A protein surface that mixes greasy side chains, charged groups and exposed backbone sets a binder a difficult problem: it must cover the nonpolar atoms without stranding the polar ones away from water. Here the surface belongs to an acyl-CoA thioesterase from Betaproteobacteria, and the binder is a nanobody.

Target sequence: MTDAQTGFESISGRHACEVQWGDCDPAGIIFYPTYFRWFDAATWAFFAAVGYGARRMRAEGLAMPLVSANCEFQRPAEQGDRCEVRSRIVRFGGKSFVVEHEVVREDGVVLARGSETRVWGKHIAGPGSPMKGQVIGEELKMLFQRRSG

Starting nanobody: EVQLLESGGGEVQPGGSLRLSCAASGFTLSSWVASWYRQAPGKQREWVSTINIAGNIGYAESVKGRFTISRDNAKNTLYLQMSSLRAEDTAVYYCATHEVLLGSDVNREAEIYWGQGTLVTVKP

This is the structural model for those sequences.
Amino acid sequence: MTDAQTGFESISGRHACEVQWGDCDPAGIIFYPTYFRWFDAATWAFFAAVGYGARRMRAEGLAMPLVSANCEFQRPAEQGDRCEVRSRIVRFGGKSFVVEHEVVREDGVVLARGSETRVWGKHIAGPGSPMKGQVIGEELKMLFQRRSG
Amino acid sequence: EVQLLESGGGEVQPGGSLRLSCAASGFTLSSWVASWYRQAPGKQREWVSTINIAGNIGYAESVKGRFTISRDNAKNTLYLQMSSLRAEDTAVYYCATHEVLLGSDVNREAEIYWGQGTLVTVKP
């Protein structure tokens, strides 16, 4: 939970998902790594939604490698369930950021919650070169900022 | 069709002022993210200022306190009021804009639209 004194409040990203047959265990219940695939897709969709899609990221040599991820499973999901991953930026650090995710089935039931910590990275000398964390500036932060009120 | 047209560039003495305009058509400017960028000869394009869809405004440190971004919703026009201009402010200034796509179609990226640019020259 973010400190109430941070002053940052994120807009919400939304990413539609459906539990497919290949996402399930033999009992027809979602296999837990599926949520992490969904989190990854949701984060990329969220950045694309604010103007940092995969094409721009590649052209500018940008990356957001994962440092850690977690998921708390609250209700099982079954093949065919239609869900939405709702995402928000919890905080920006110096060179890293935390994205929080909530997986909600179309009937309003929360199925899972989790987060990802990622580095804001840039390739040092263009494609194929090593990647380095870069300071997160106001240009990026303000794209996610929700107007209070 | 989304179009952006910058104007207002020119030569100015150090310490002077200029106001850049970016007339937008094909979309409602207040509903999109709107930004100014600049590119000096031989340098990478540099962010100057942004108004996000929530109306929050940000500035690059190099221009904070000297430049003011604004928009006129009735004229669908973005502005950059530049004051206390310095030689390092010499650049081609571009306006840029994009939608914020909250959910729905995962095959669609927000496309960034750029103007053609307007040259600002601050004389030595």
């Amino acid at each position: 939970m973010t400190d109430a004194q941070t002053g940052f409040e994120s807009i919400s990203g939304r990413h539609a998902c459906e539990v497919q047959w290949g996402d399930c265990d033999p009992a027809g219940i979602i296999f837990y790594p599926t949520y992490f695939r969904w989190f990854d897709a949701a984060t990329w969709a969220f950045f694309a939604a604010v103007g940092y899609g995969a094409r721009r990221m590649r052209a500018e040599g940008l990356a957001m490698p994962l440092v850690s991820a977690n998921c708390e499973f609250q209700r099982p999901a079954e093949q065919g369930d239609r869900c939405e991953v709702r995402s928000r930026i919890v905080r920006f650090g110096g060179k890293s950021f935390v994205v929080e995710h909530e997986v909600v089935r179309e009937d309003g039931v929360v199925l899972a919650r989790g987060s990802e910590t990622r580095v804001w990275g840039k390739h040092i000398a263009g494609p194929g070169s090593p990647m380095k964390g870069q300071v997160i500036g106001e240009e990026l932060k303000m794209l996610f900022q929700r107007r209070s009120g | 069709e989304v179009q952006l047209l910058e104007s207002g560039g020119g030569e100015v003495q150090p310490g002077g002022s200029l106001r850049l305009s970016c007339a937008a058509s094909g979309f409602t400017l207040s509903s999109w993210v709107a930004s100014w960028y600049r590119q000096a000869p031989g340098k990478q394009r540099e962010w100057v200022s942004t108004i996000n869809i929530a109306g929050n405004i940000g500035y690059a440190e190099s221009v904070k306190g000297r430049f003011t971004i604004s928009r006129d919703n009735a004229k669908n026009t973005l502005y950059l009021q530049m004051s206390s201009l310095r030689a390092e402010d010499t650049a081609v200034y571009y306006c840029a804009t994009h939608e914020v796509l909250l959910g729905s179609d995962v095959n669609r990226e927000a496309e960034i639209y750029w103007g053609q640019g307007t040259l600002v020259t601050v004389k030595p």

Every structure and binding outcome described here is computed, not measured. Numbering is sequential along each chain and follows no antibody scheme. Each candidate is made from the baseline, the best design so far, and compared with it.

At the outset, the nanobody's framework residues Tyr37, Trp47 and Lys64 meet the target's acidic pair, Glu138 and Glu139. CDR1 touches target Leu143, CDR2 follows the stretch from Met142 to Arg147, and CDR3 lies across Ala49 to Arg56.

For binding to the target, Gly58Tyr is predicted to be strongly detrimental. This CDR2 glycine only grazes target Glu138 and Met142, and with tyrosine in its place the nanobody cannot be positioned reliably. A plausible reading is that the close approach leaves no room for an aromatic ring.

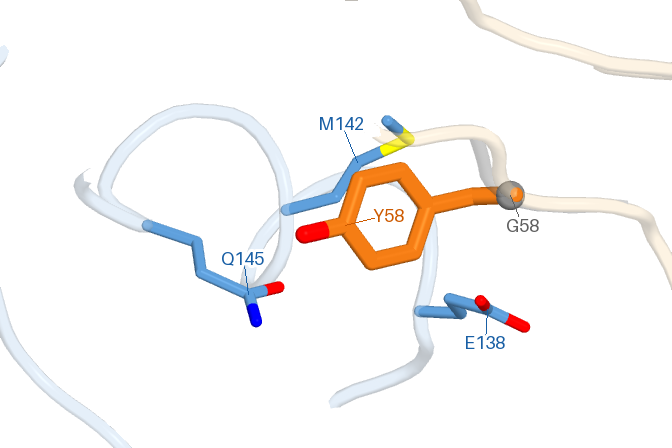
Gly58Tyr laid onto the earlier pose, with the old residue gray, the new one orange, and target Glu138, Met142 and Gln145 blue. Each close-up shows one of several predicted models, with close polar atoms joined by dashes; a bond that most other predictions lack is treated as absent in the text.

Set against the baseline, Thr50Trp is computed to bind far worse. The compact CDR2 threonine rests on target Met142, whereas the tryptophan candidate finds no dependable binding geometry. An indole offers more nonpolar surface, but probably more than this space can hold.

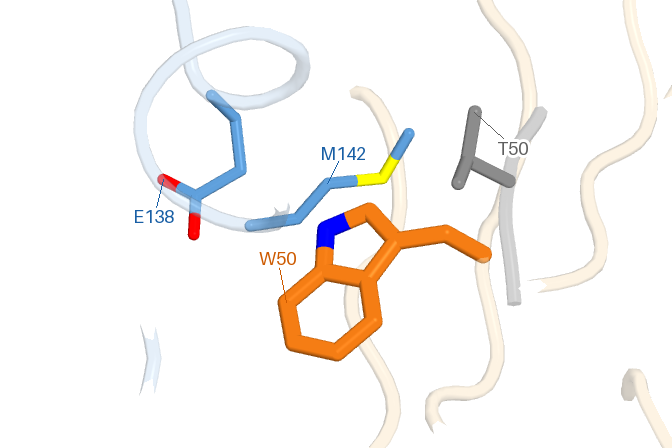
Thr50Trp beside target Glu138 and Met142.

Placed together in the baseline, Thr50Arg, Tyr59Asn and Ser104Arg seem highly unfavorable to predicted binding. Besides the threonine on target Met142, they replace a CDR2 residue that brushes target Glu138 and a CDR3 residue that brushes target Arg14. The resulting complex is uncertain. Crowding at position 50 is again a suspect, although no single mutation can be blamed.

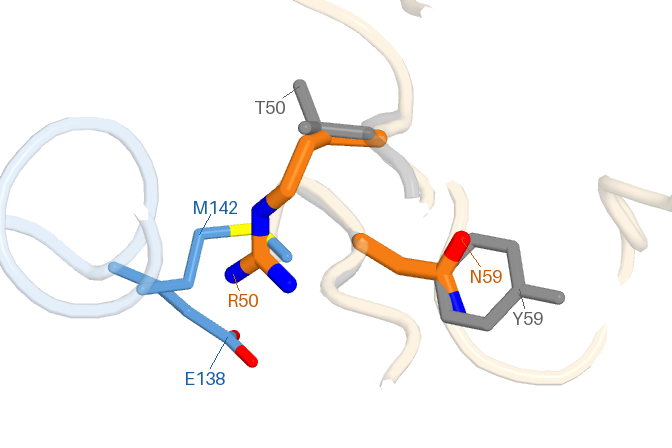
Thr50Arg and Tyr59Asn laid onto the earlier pose, near target Glu138 and Met142.

For the CDR3 mutations Gly103Gln, Val106Pro and Ile112Pro, the prediction is little change in binding. Gln103 makes a hydrogen bond to target Glu84, and neighboring loop residues gain bonds to target Arg14 and His15. Position 106 stays out of steady contact. Meanwhile, position 112 leaves target Arg56, binder Leu101 stops packing against Ala49, and binder Lys64 loses its salt bridge to Glu138. Gains and losses may cancel, and the candidate is not kept.

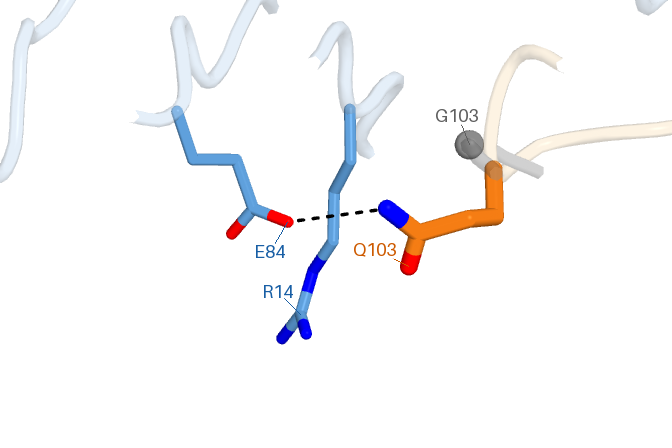
Gly103Gln with target Arg14 and Glu84.

Modelled affinity following Ala54Ser turns out essentially unchanged. The CDR2 alanine lies against target Arg146 and Arg147, while serine keeps only the latter contact, and the binder's Lys64 salt bridge again disappears. The added hydroxyl apparently finds no partner. The starting design remains the baseline.

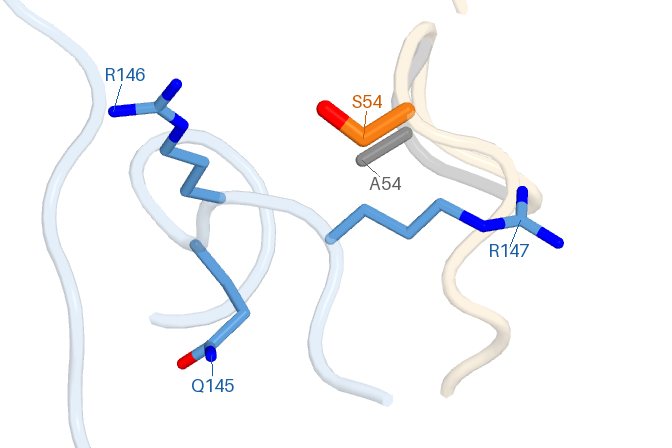
Ala54Ser alongside target Gln145, Arg146 and Arg147.

The combination of Val33Phe, Tyr59Arg and Ile112Asp is predicted to be severely detrimental. In the baseline, Val33 of CDR1 contacts target Leu143, Tyr59 skims target Glu138, and Ile112 leans on target Arg56. The new charges look complementary on paper, yet no trustworthy complex emerges, and their effects cannot be separated from that of the larger ring.

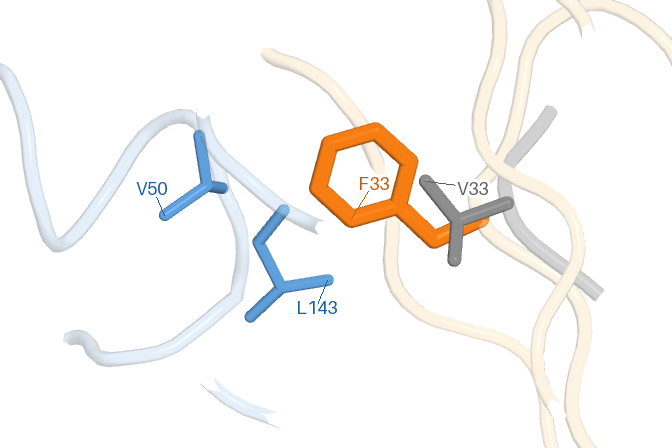
Val33Phe near target Val50 and Leu143.

It seems that Val33Gly, on its own, is unfavorable to computed binding. Glycine removes the branched side chain that meets target Leu143, and the nanobody's placement becomes doubtful. Lost hydrophobic contact or a looser backbone could account for this.

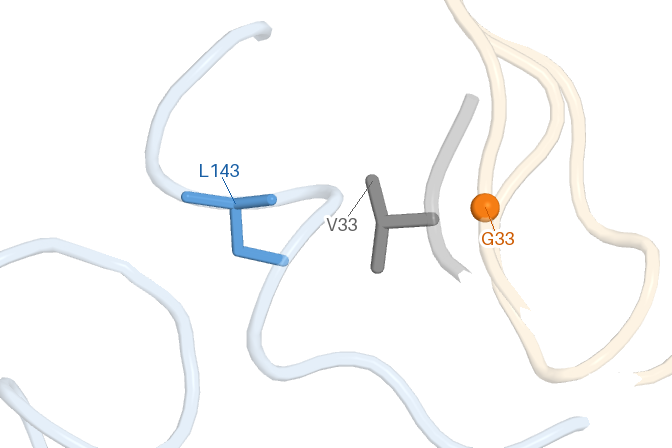
Val33Gly and target Leu143.

With Ile51Tyr, Gly58Met and Ala110Leu, the predicted call is sharply reduced binding. Ile51 in CDR2 has no lasting target contact, while Ala110 in CDR3 lightly touches target Ala48, Ala49 and Gly51. All three mutations add bulk, and no reliable arrangement is found. The result agrees with a need for a small residue at position 58, without isolating it.

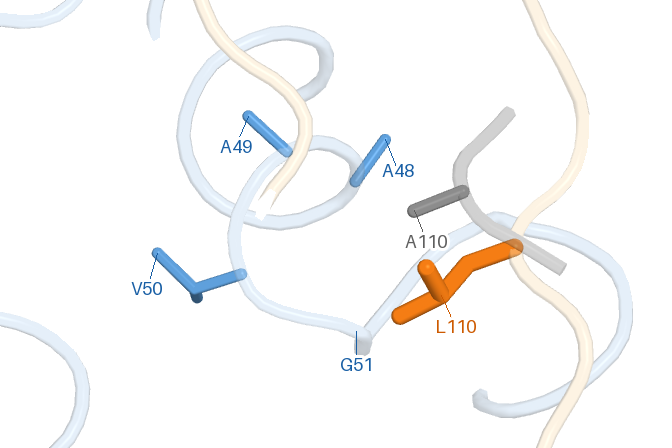
Ala110Leu by the target segment from Ala48 to Gly51.

Expected affinity following Ile53Thr, Ala54Asp and Asp105Arg is higher, and all three enter the baseline. Positions 53 in CDR2 and 105 in CDR3 have no steady target contact before or after. Where alanine simply rested against target Arg146 and Arg147, Asp54 packs against Arg147 and forms hydrogen bonds with it that involve each residue's backbone. Binder Asn52 gives up its packing on target Met142 and its bond to Gln145. An acid beside an arginine is an attractive explanation, but the other mutations may contribute indirectly.

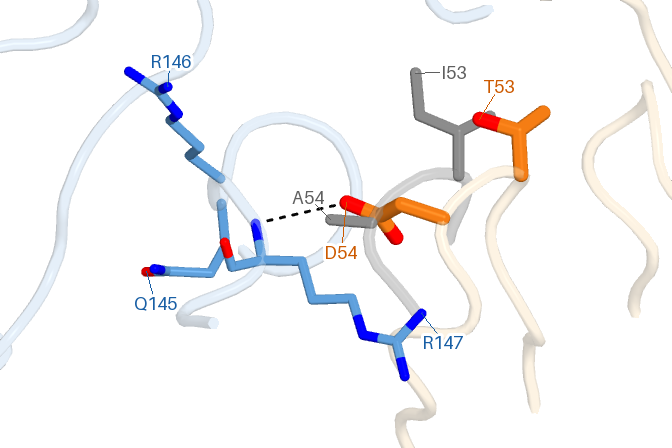
Ala54Asp and Ile53Thr with target Gln145, Arg146 and Arg147.

For modelled binding, Leu101Pro is very damaging. This CDR3 leucine both packs against target Ala49 and shares a main-chain hydrogen bond with it. Proline keeps the packing but loses the bond, as might follow from its missing amide hydrogen or its constrained backbone. New framework contacts with target Lys122 and Glu60 evidently do not compensate.

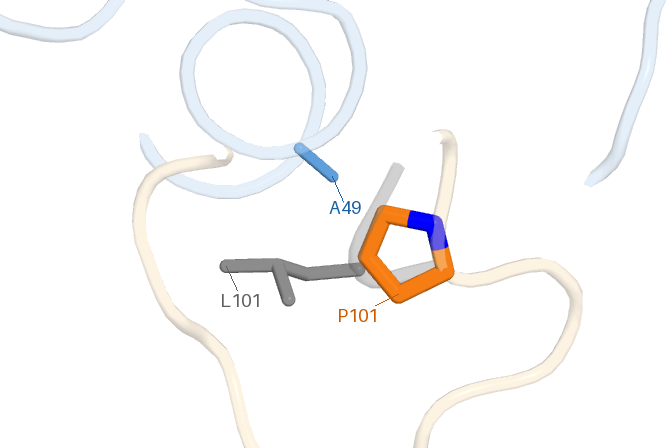
Leu101Pro at target Ala49.

Relative to the baseline, His98Gln is predicted to bind worse. Glutamine preserves this CDR3 position's hydrogen bond to the backbone of target Val50, but loses the packing against Val50 and Gly51. Binder Tyr37 also loses a bond to target Arg56. The flat imidazole therefore seems to supply a fit that hydrogen bonding alone cannot replace.

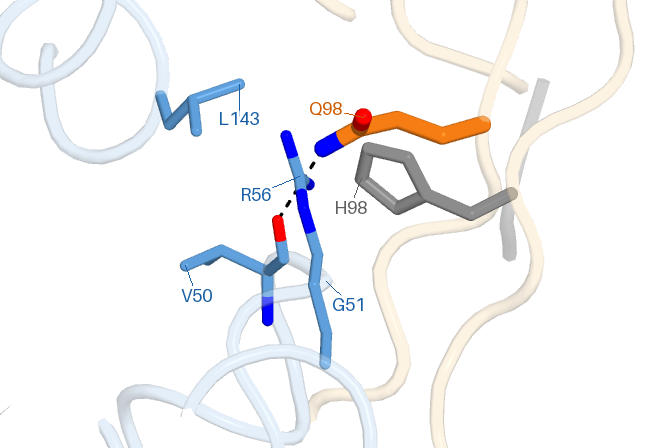
His98Gln among target Val50, Gly51, Arg56 and Leu143.

Asp54Tyr, placed in the baseline, appears unfavorable to predicted binding. Tyrosine lies against target Ile11 and Arg146 but abandons the aspartate's interactions with Arg147. Although binder Asn52 and Asn56 gain contacts nearby, the exchange suggests that polar engagement of that arginine is worth more than aromatic packing.

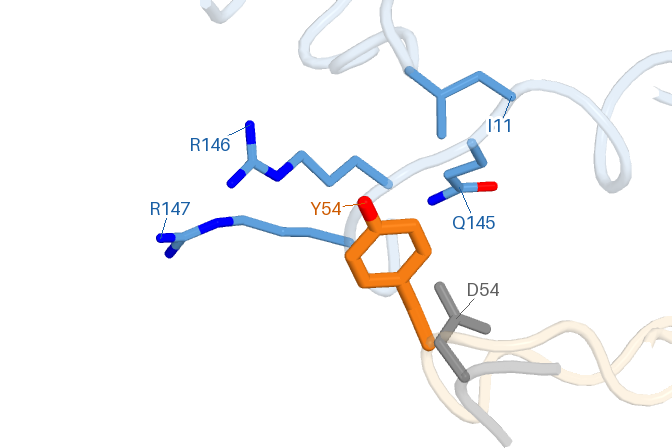
Asp54Tyr with target Ile11, Gln145, Arg146 and Arg147.

For Ile57Thr, Leu101Pro and Val106Ile together, the computed verdict is greatly reduced binding. Position 57 in CDR2 remains marginal to the interface, and Ile106 just reaches target Arg14 and Ala16. Pro101 loses the main-chain bond and most contact with target Ala49, while binder Leu102 comes away from target Ile11, Phe46 and Ala49. New hydrogen bonds elsewhere do not rescue the candidate. Proline is the likeliest cause, given its effect alone.

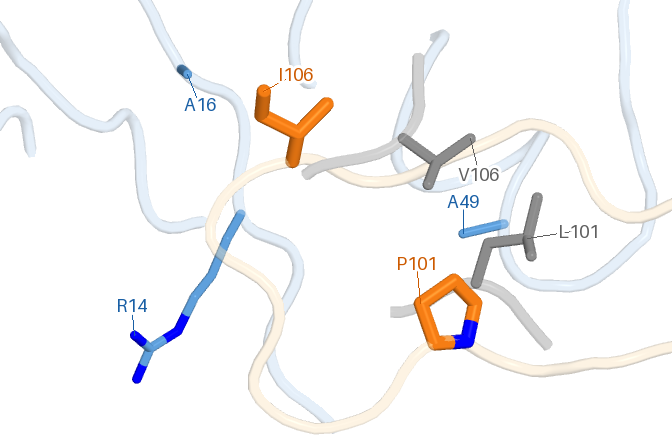
Leu101Pro and Val106Ile near target Arg14, Ala16 and Ala49.

Predicted affinity following Glu109Ser turns out higher, and serine joins the baseline. The CDR3 glutamate packs against target Ala48 and Gly53 and bonds to the backbone of target Ala54, whereas serine only skims the first two. These diminished contacts do not explain the gain. One possibility is that partly burying the carboxylate costs more than its interactions repay.

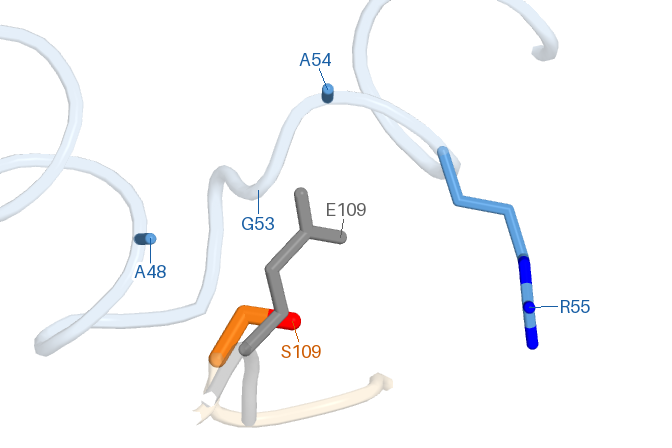
Glu109Ser beside target Ala48, Gly53, Ala54 and Arg55.

For binding to the target, Asn52Met is predicted to be beneficial, and it is retained. The CDR2 asparagine's hydrogen bond to the backbone of target Met142 gives way to packing against both Met142 and Leu143. A flexible, nonpolar side chain plausibly suits this greasy patch, even though binder Val33 loses its own contact with Leu143 and the Lys64 salt bridge drops out.

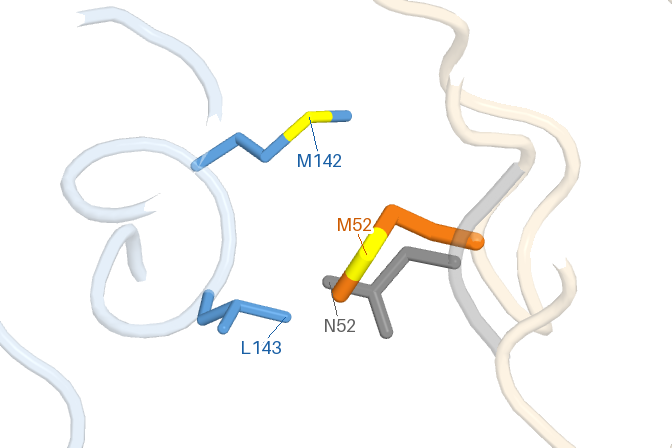
Asn52Met with target Met142 and Leu143.

The best design overall carries Asn52Met, Ile53Thr, Ala54Asp, Asp105Arg and Glu109Ser. It is predicted to bind far better than the starting nanobody, through a confidently modelled interface.

Final sequence: EVQLLESGGGEVQPGGSLRLSCAASGFTLSSWVASWYRQAPGKQREWVSTIMTDGNIGYAESVKGRFTISRDNAKNTLYLQMSSLRAEDTAVYYCATHEVLLGSRVNRSAEIYWGQGTLVTVKP

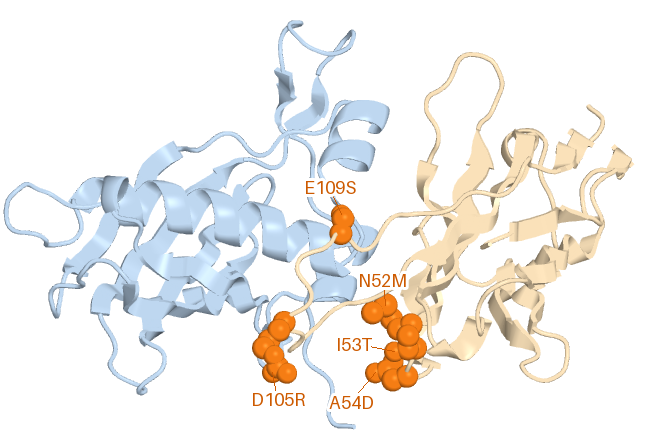
The final complex, with the target pale blue, the nanobody pale orange, and side chains that differ from the start as orange spheres.

The predictions favor a binder that covers target Met142 and Leu143 with a compact residue at position 50 and a flexible hydrophobe at 52. Next door, they favor polar partners for target Arg147, which in the final complex forms a salt bridge with Asp54 and a hydrogen bond with Asn56. The framework aromatics Tyr37 and Trp47 cover the target's acidic pair, though neither is tested by mutation, while the Lys64 salt bridge appears dispensable.

In CDR3, the preferred features are a histidine ring at 98 against target Gly51, a residue at 101 that keeps the main-chain bond to target Ala49, and a small, neutral serine at 109. Binder Leu102 and Ile112 add nonpolar contact with target Ile11 and Arg56. The predictions argue against bulky side chains at 50 and 58, tyrosine in place of Asp54, glycine at 33, and proline at 101.